A threonine in a β-strand of the target, a SUEL-type lectin domain-containing protein from Brassicaceae, presents both its backbone and its side chain to the nanobody described here. All structures and binding outcomes below come from computation, not from experiment.

Target sequence: MDVPLHGHGKRILSGSTRSPRSDSGANGYTVCADTSEVQGKMMPPDFDCQQGDVISAIKFADYGQATGACGTYKRGKCGGRNTLNIVKKRCLGKGKCELLAPGKIFGPTNCKGTIRLVIEATCKKT

Starting nanobody: EVQLQASGGGLVQAGGSLRLSCAASGSTSNIISMAWYRQSPGKERELVAKSAPGITVLADSVKGRFTISNDAAKNTVDLQMNSLKPEDTAVYYCNAGLRDPRLGPGGTTDVWGQGTQVTVSS

Structure prediction before any mutation:
């Protein structure tokens, strides 16, 4: 099993059971990245699919003040104008989505207060 | 060493709800993710939902119906299952992903809890 959190290292079976993906899962699964600024800085999301899978769709993306949670995000009243298109261009068809320096990638915004980066994507087997 | 204890399974009618809870004990500071998997008879175990810092994963078959939530102070992860369907019938397993330096930088290993049966009647 691959846990793509902080370095995306491959898993070695040591005292655990690896579950292979079923073919019913070939329709995909949802991955949400959801991070906010802390003291004006935002840690880049470590956003990737499981081993061998690719990002097949971007269902929602916002760099602003979206509300909701994974599966229910809604755009707020402010944010970057082109966030969805930028995420699509950088991430579709890839196994991982590298979004270093989100403020440079997605800004500027017209937001007052804390900025939240939210991405809802579908991954599927290739 | 980490141990996981799952609870909350049972029998429920279609359309109903259940909440599964998984508590981690032991050396929990190395936990980097917690997840729920399920396995139906004759099928392979599949990921249902996973929570990690800034990241949520949901199987598409449960999106909009199931919610994963994490309480780091209690080292618990819960799976709220709403609008249950007979095809959700399975043994549900809690999983924790642990940082394991013996596997090199970024290496991880899994710890599994005992399964808990969820049965959804039509």
């Amino acid at each position: 099993m691959d846990v793509p959190l902080h370095g995306h290292g491959k898993r070695i079976l040591s005292g655990s059971t690896r579950s292979p993906r079923s073919d019913s899962g070939a329709n995909g699964y949802t991955v949400c990245a959801d991070t906010s600024e802390v003291q004006g800085k935002m840690m880049p999301p470590d956003f990737d699919c499981q081993q061998g899978d690719v990002i097949s769709a971007i269902k929602f993306a916002d760099y602003g003040q979206a509300t909701g949670a994974c599966g229910t995000y809604k755009r707020g009243k402010c944010g970057g104008r082109n966030t969805l298109n930028i995420v699509k261009k950088r991430c579709l068809g890839k196994g991982k989505c590298e979004l270093l320096a989100p403020g440079k990638i997605f800004g500027p915004t017209n937001c007052k207060g804390t900025i939240r980066l939210v991405i809802e994507a579908t991954c599927k087997k290739t | 060493e980490v141990q996981l204890q799952a609870s909350g399974g049972g029998l429920v009618q279609a359309g109903g709800s259940l909440r599964l809870s998984c508590a981690a004990s032991g050396s929990t500071s190395n936990i980097i993710s917690m997840a729920w998997y399920r396995q139906s008879p004759g099928k392979e175990r599949e990921l249902v939902a996973k929570s990690a810092p800034g990241i949520t994963v949901l199987a598409d078959s449960v999106k909009g119906r199931f919610t994963i939530s994490n309480d780091a102070a209690k080292n618990t992860v819960d799976l709220q299952m709403n609008s249950l369907k007979p095809e959700d019938t399975a043994v549900y397993y809690c999983n924790a992903g642990l940082r394991d330096p013996r596997l090199g930088p970024g290496g991880t290993t899994d710890v599994w809890g005992q399964g808990t049966q969820v049965t959804v009647s039509s």

Residues are numbered sequentially along each chain, without an antibody scheme. In the starting model, the binder's CDR2 runs alongside that strand, with Gly54, Thr56 and Leu58 forming main-chain hydrogen bonds to target Asp34, Cys32 and Thr30, respectively. Binder Ile55 rests against target Ala33 and Phe47, Val57 against Tyr29 and Val31, and Thr56 and Leu58 against Cys70. From the framework, Asp60 hydrogen-bonds to target Thr30, Lys63 forms a salt bridge with Glu120, and Trp112 touches Thr17. Each mutant is made from, and compared with, the parent sequence, meaning the best binder so far.

The complex formed by the target and the binder bearing Ile32 to Leu is likely far looser than with the parent sequence. Ile32, in CDR1, has no persistent target contact, yet the mutant cannot be placed reliably. Moving the side-chain branch may disturb the nanobody's own packing, but the contacts offer no explanation.

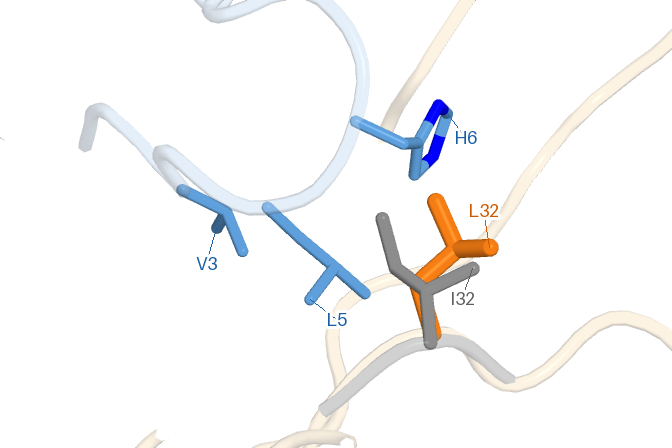
Ile32 to Leu is overlaid on the parent pose, with the old side chain in gray, the new one in orange, and target Val3, Leu5 and His6 in blue. Each close-up shows one of several predicted models, with close polar atoms joined by dashes; the description keeps to bonds found in a majority of the models.

Against the parent sequence, the Pro53 to Gln mutant loses heavily on predicted affinity. This CDR2 proline makes no lasting contact with the target, and with glutamine no dependable binding mode emerges. Proline restricts the backbone, so its role may be to shape the turn leading into the paired segment.

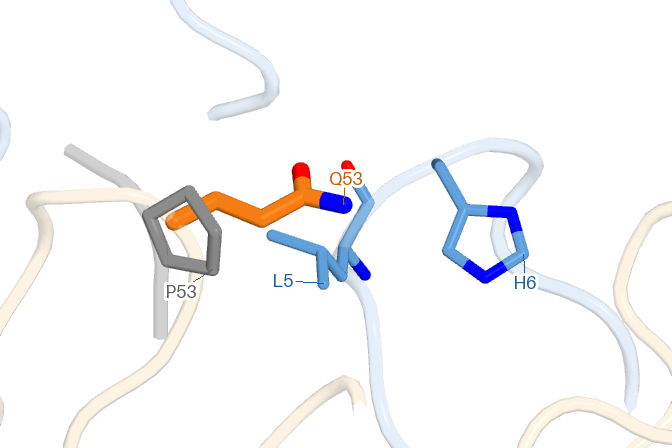
Pro53 to Gln is overlaid on the parent pose beside target Leu5 and His6.

In the Pro53 to Tyr mutant, binding is predicted to be much weaker than in the parent sequence. The model again fails to settle on a pose. That an aromatic ring fares as poorly as a flexible amide suggests that the loss of proline is the common cause.

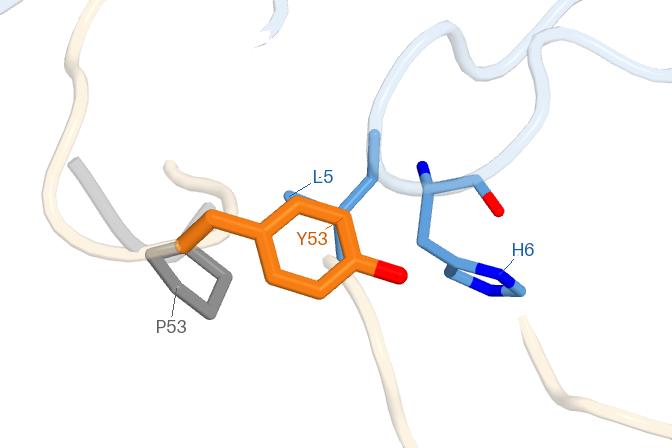
Pro53 to Tyr is overlaid on the parent pose beside target Leu5 and His6.

In comparison to the parent sequence, the binder carrying Gly54 to Phe shows a gain in computed affinity. Glycine offers only its main-chain hydrogen bond to target Asp34. Phenylalanine keeps this bond in a shifted pose and adds contact with target Thr35 and Met43, probably burying nonpolar surface that glycine leaves uncovered. The mutation is carried forward.

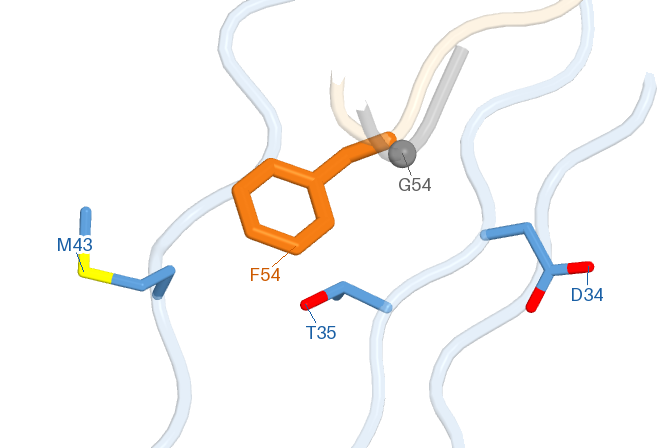
Gly54 to Phe is shown with target Asp34, Thr35 and Met43.

With Thr56 to Ala, the complex is likely looser than with the parent sequence. Alanine retains both the backbone bond to target Cys32 and the contact with Cys70, but the binder adopts a different pose. The unchanged partners do not explain the loss; one possibility is that β-branched threonine better supports the extended conformation of CDR2. Thr56 stays.

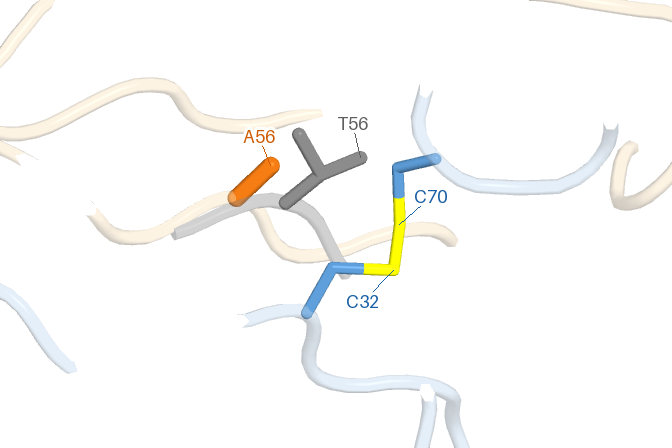
Thr56 to Ala is shown with target Cys32 and Cys70.

Against the parent sequence, the Ala52 to Met mutant wins on predicted affinity. Neither residue at this CDR2 position touches the target consistently, although the pose shifts. Any benefit is presumably indirect, perhaps through the larger side chain bracing the loop. Met52 joins Phe54 in the parent sequence.

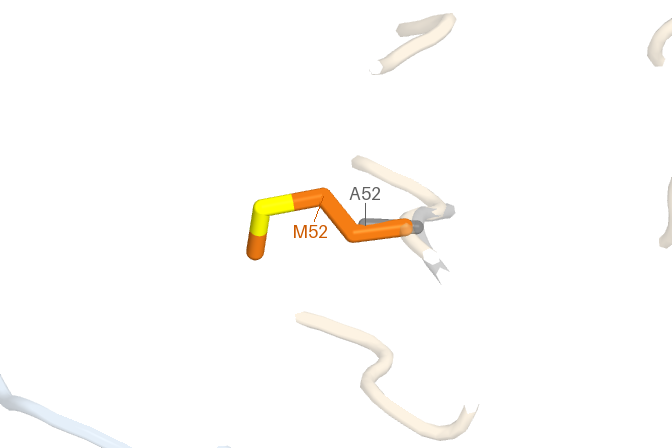
Ala52 to Met is shown with no target residue near enough to be drawn.

In the Phe54 to Gly mutant, modelled binding is far weaker than in the parent sequence. The reversion removes the ring lying against target Thr35 and Met43, and the binder's placement becomes uncertain. Met52 thus appears unable to compensate for a missing side chain at position 54.

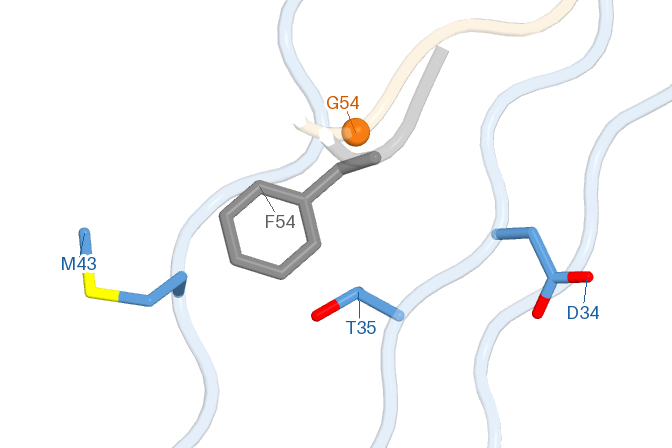
Phe54 to Gly is overlaid on the parent pose with target Asp34, Thr35 and Met43.

Compared with the parent sequence, the binder carrying Phe54 to Tyr shows essentially no change in expected affinity. Despite a shift in pose, tyrosine reproduces the backbone bond to target Asp34 and the packing against Thr35 and Met43. Its hydroxyl seems tolerated but unrewarded, and Phe54 is retained.

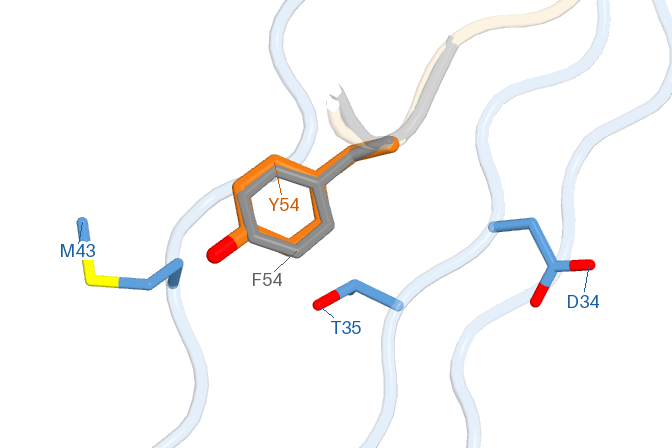
Phe54 to Tyr is shown with target Asp34, Thr35 and Met43.

The complex formed by the binder bearing Phe54 to Gln is likely about as tight as with the parent sequence. In a shifted pose, glutamine keeps the bond to target Asp34, lies against Thr35 and Pro45, and hydrogen-bonds to Thr35 and the Met43 backbone. These polar interactions plausibly make up for the lost ring, so aromaticity appears dispensable. The parent sequence is unchanged.

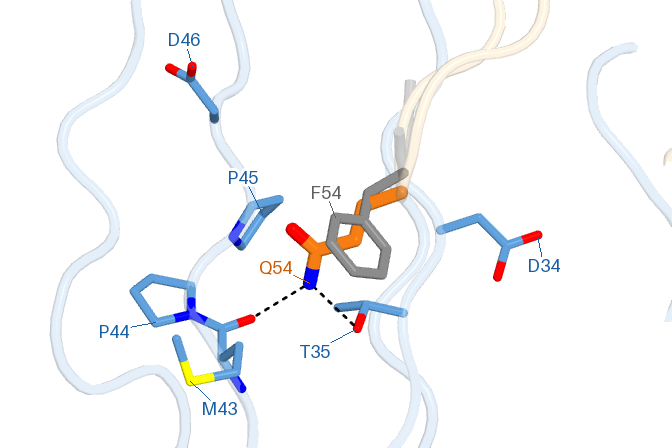
Phe54 to Gln is shown with target Asp34, Thr35 and Met43 through Asp46.

Against the parent sequence, the Phe54 to Asp mutant loses by a wide margin on predicted affinity. The binder takes up a different pose, in which residue 54 gives up target Asp34, Thr35 and Met43 and finds no stable partner. Aspartate is shorter than the tolerated residues, and its charge may be unwelcome near target Asp34 and Asp46.

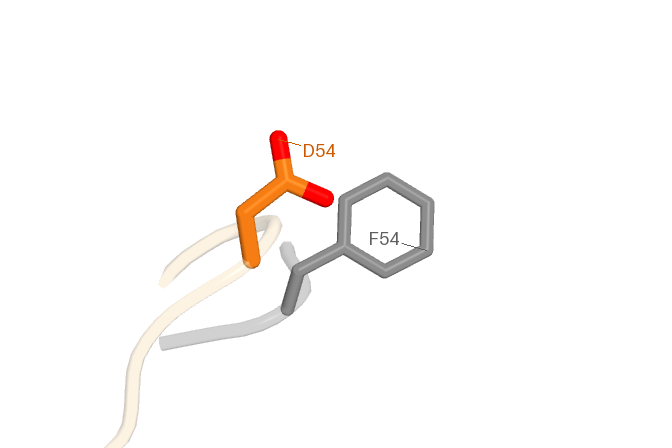
Phe54 to Asp is shown with the parent binder overlaid on the new pose and no target residue within drawing range.

In the Ile55 to Met mutant, binding is expected to be much weaker than in the parent sequence. Ile55, in CDR2, sits against target Ala33 on the strand and Phe47 in a loop. Methionine contacts Val31 instead as the pose shifts. A flexible, unbranched chain may fit this nonpolar patch less snugly.

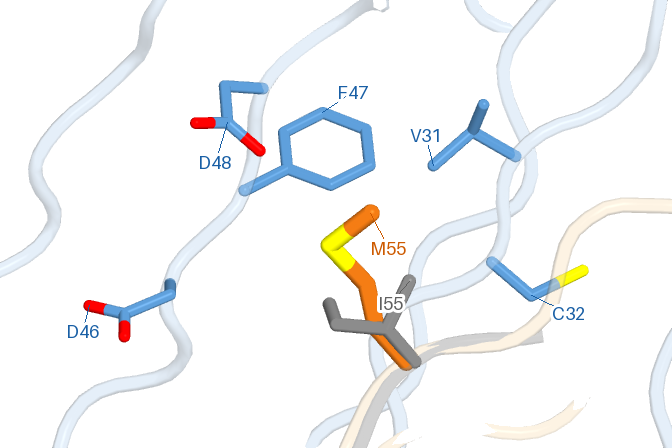
Ile55 to Met is shown with the parent binder overlaid on the new pose, near target Val31, Cys32 and Asp46 through Asp48.

In comparison to the parent sequence, the binder carrying Leu58 to Val shows a loss of computed affinity. The main-chain bond to target Thr30 survives a shift in pose, but the contact with Cys70 disappears. Valine, one carbon shorter, probably cannot reach from CDR2 to that target loop. Leu58 is kept.

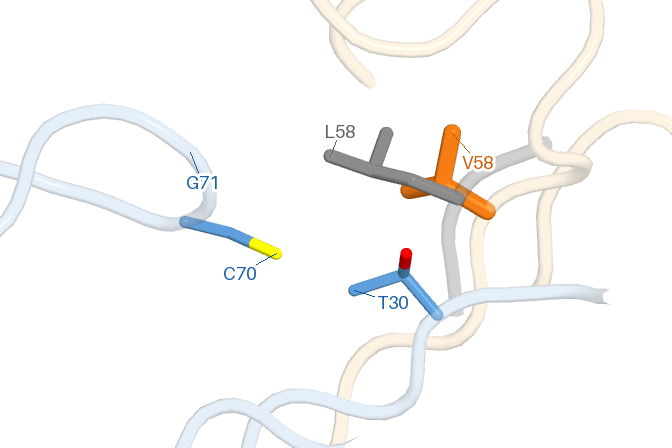
Leu58 to Val is shown with target Thr30, Cys70 and Gly71.

With Ile55 to Leu, the complex is likely far looser than with the parent sequence. Leucine still touches target Ala33 and Phe47 and, in a shifted pose, also Asp46, so no missing partner accounts for the result. Because the two residues are isomers, shape or the strand preference of isoleucine is a likelier cause than hydrophobicity.

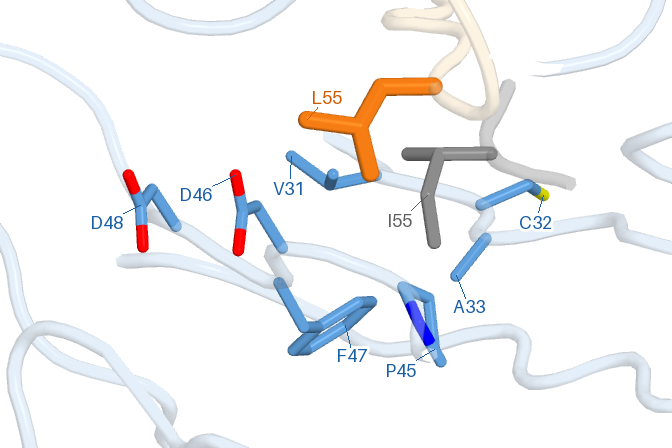
Ile55 to Leu is shown among target residues including Ala33, Asp46 and Phe47.

Against the parent sequence, the Ile55 to Arg mutant falls far behind on predicted affinity. The pose shifts, and packing against target Ala33 and Phe47 gives way to a salt bridge with Asp48. The ion pair apparently cannot replace the nonpolar fit, and arginine, like methionine and leucine, lacks a β-branch. Ile55 remains.

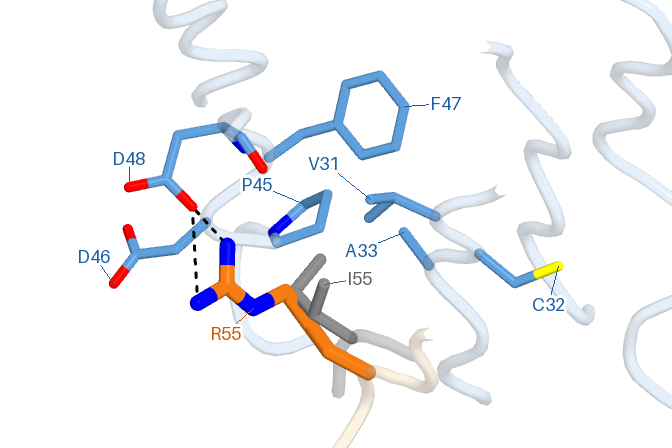
Ile55 to Arg is shown among target residues including Ala33, Phe47 and Asp48.

In the Val57 to Pro mutant, modelled binding is much weaker than in the parent sequence. In the parent, Val57 only grazes target Tyr29, Thr30 and Val31, yet proline leaves no trustworthy pose. Proline lacks an amide hydrogen and fits poorly within strands, so it probably distorts the CDR2 backbone between Thr56 and Leu58, both of which pair with the target.

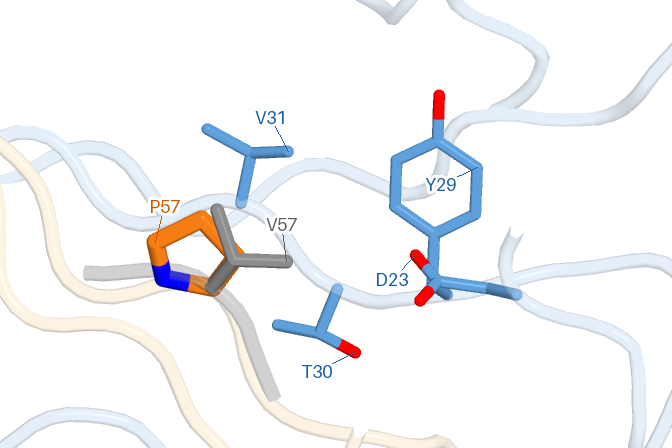
Val57 to Pro is overlaid on the parent pose with target Asp23, Tyr29, Thr30 and Val31.

The best design overall carries Ala52 to Met and Gly54 to Phe. It is predicted to bind far better than the starting nanobody, and its interface is modelled with confidence.

Final nanobody: EVQLQASGGGLVQAGGSLRLSCAASGSTSNIISMAWYRQSPGKERELVAKSMPFITVLADSVKGRFTISNDAAKNTVDLQMNSLKPEDTAVYYCNAGLRDPRLGPGGTTDVWGQGTQVTVSS

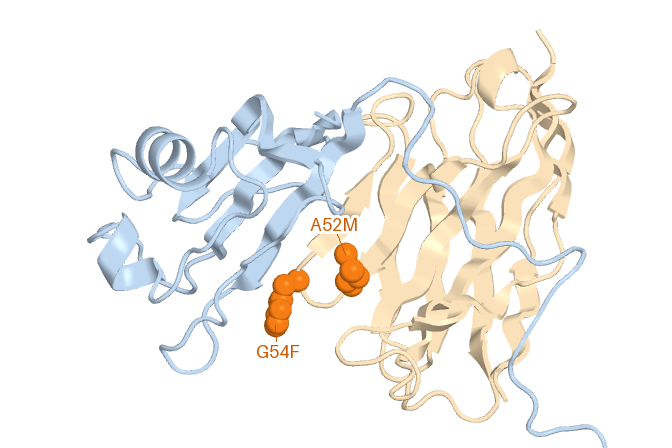
The final complex is shown with the target in pale blue, the binder in pale orange, and the Met52 and Phe54 side chains as orange spheres.

For this target, the predictions favor an extended CDR2 whose backbone, at positions 54, 56 and 58, pairs with target Asp34, Cys32 and Thr30. Binder position 54 calls for a sizeable neutral side chain that reaches target Thr35 and Met43, with Phe, Tyr and Gln performing alike. Position 55 prefers isoleucine against target Ala33 and Phe47, while threonine at 56 and leucine at 58 cover target Cys70. Without direct contact, binder Ile32, Met52 and Pro53 are each favored over the alternatives examined.

Framework Asp60 retains its hydrogen bonds to target Thr30, and Lys63 its salt bridge to Glu120, although no mutant tests their contribution. Also untested is a possible repulsion between CDR3 Arg102 and target Arg11. The predictions disfavor glycine or aspartate at binder position 54, smaller side chains at 56 and 58, proline within the paired segment, and exchanging Ile55 for either a salt bridge or a similarly sized nonpolar residue.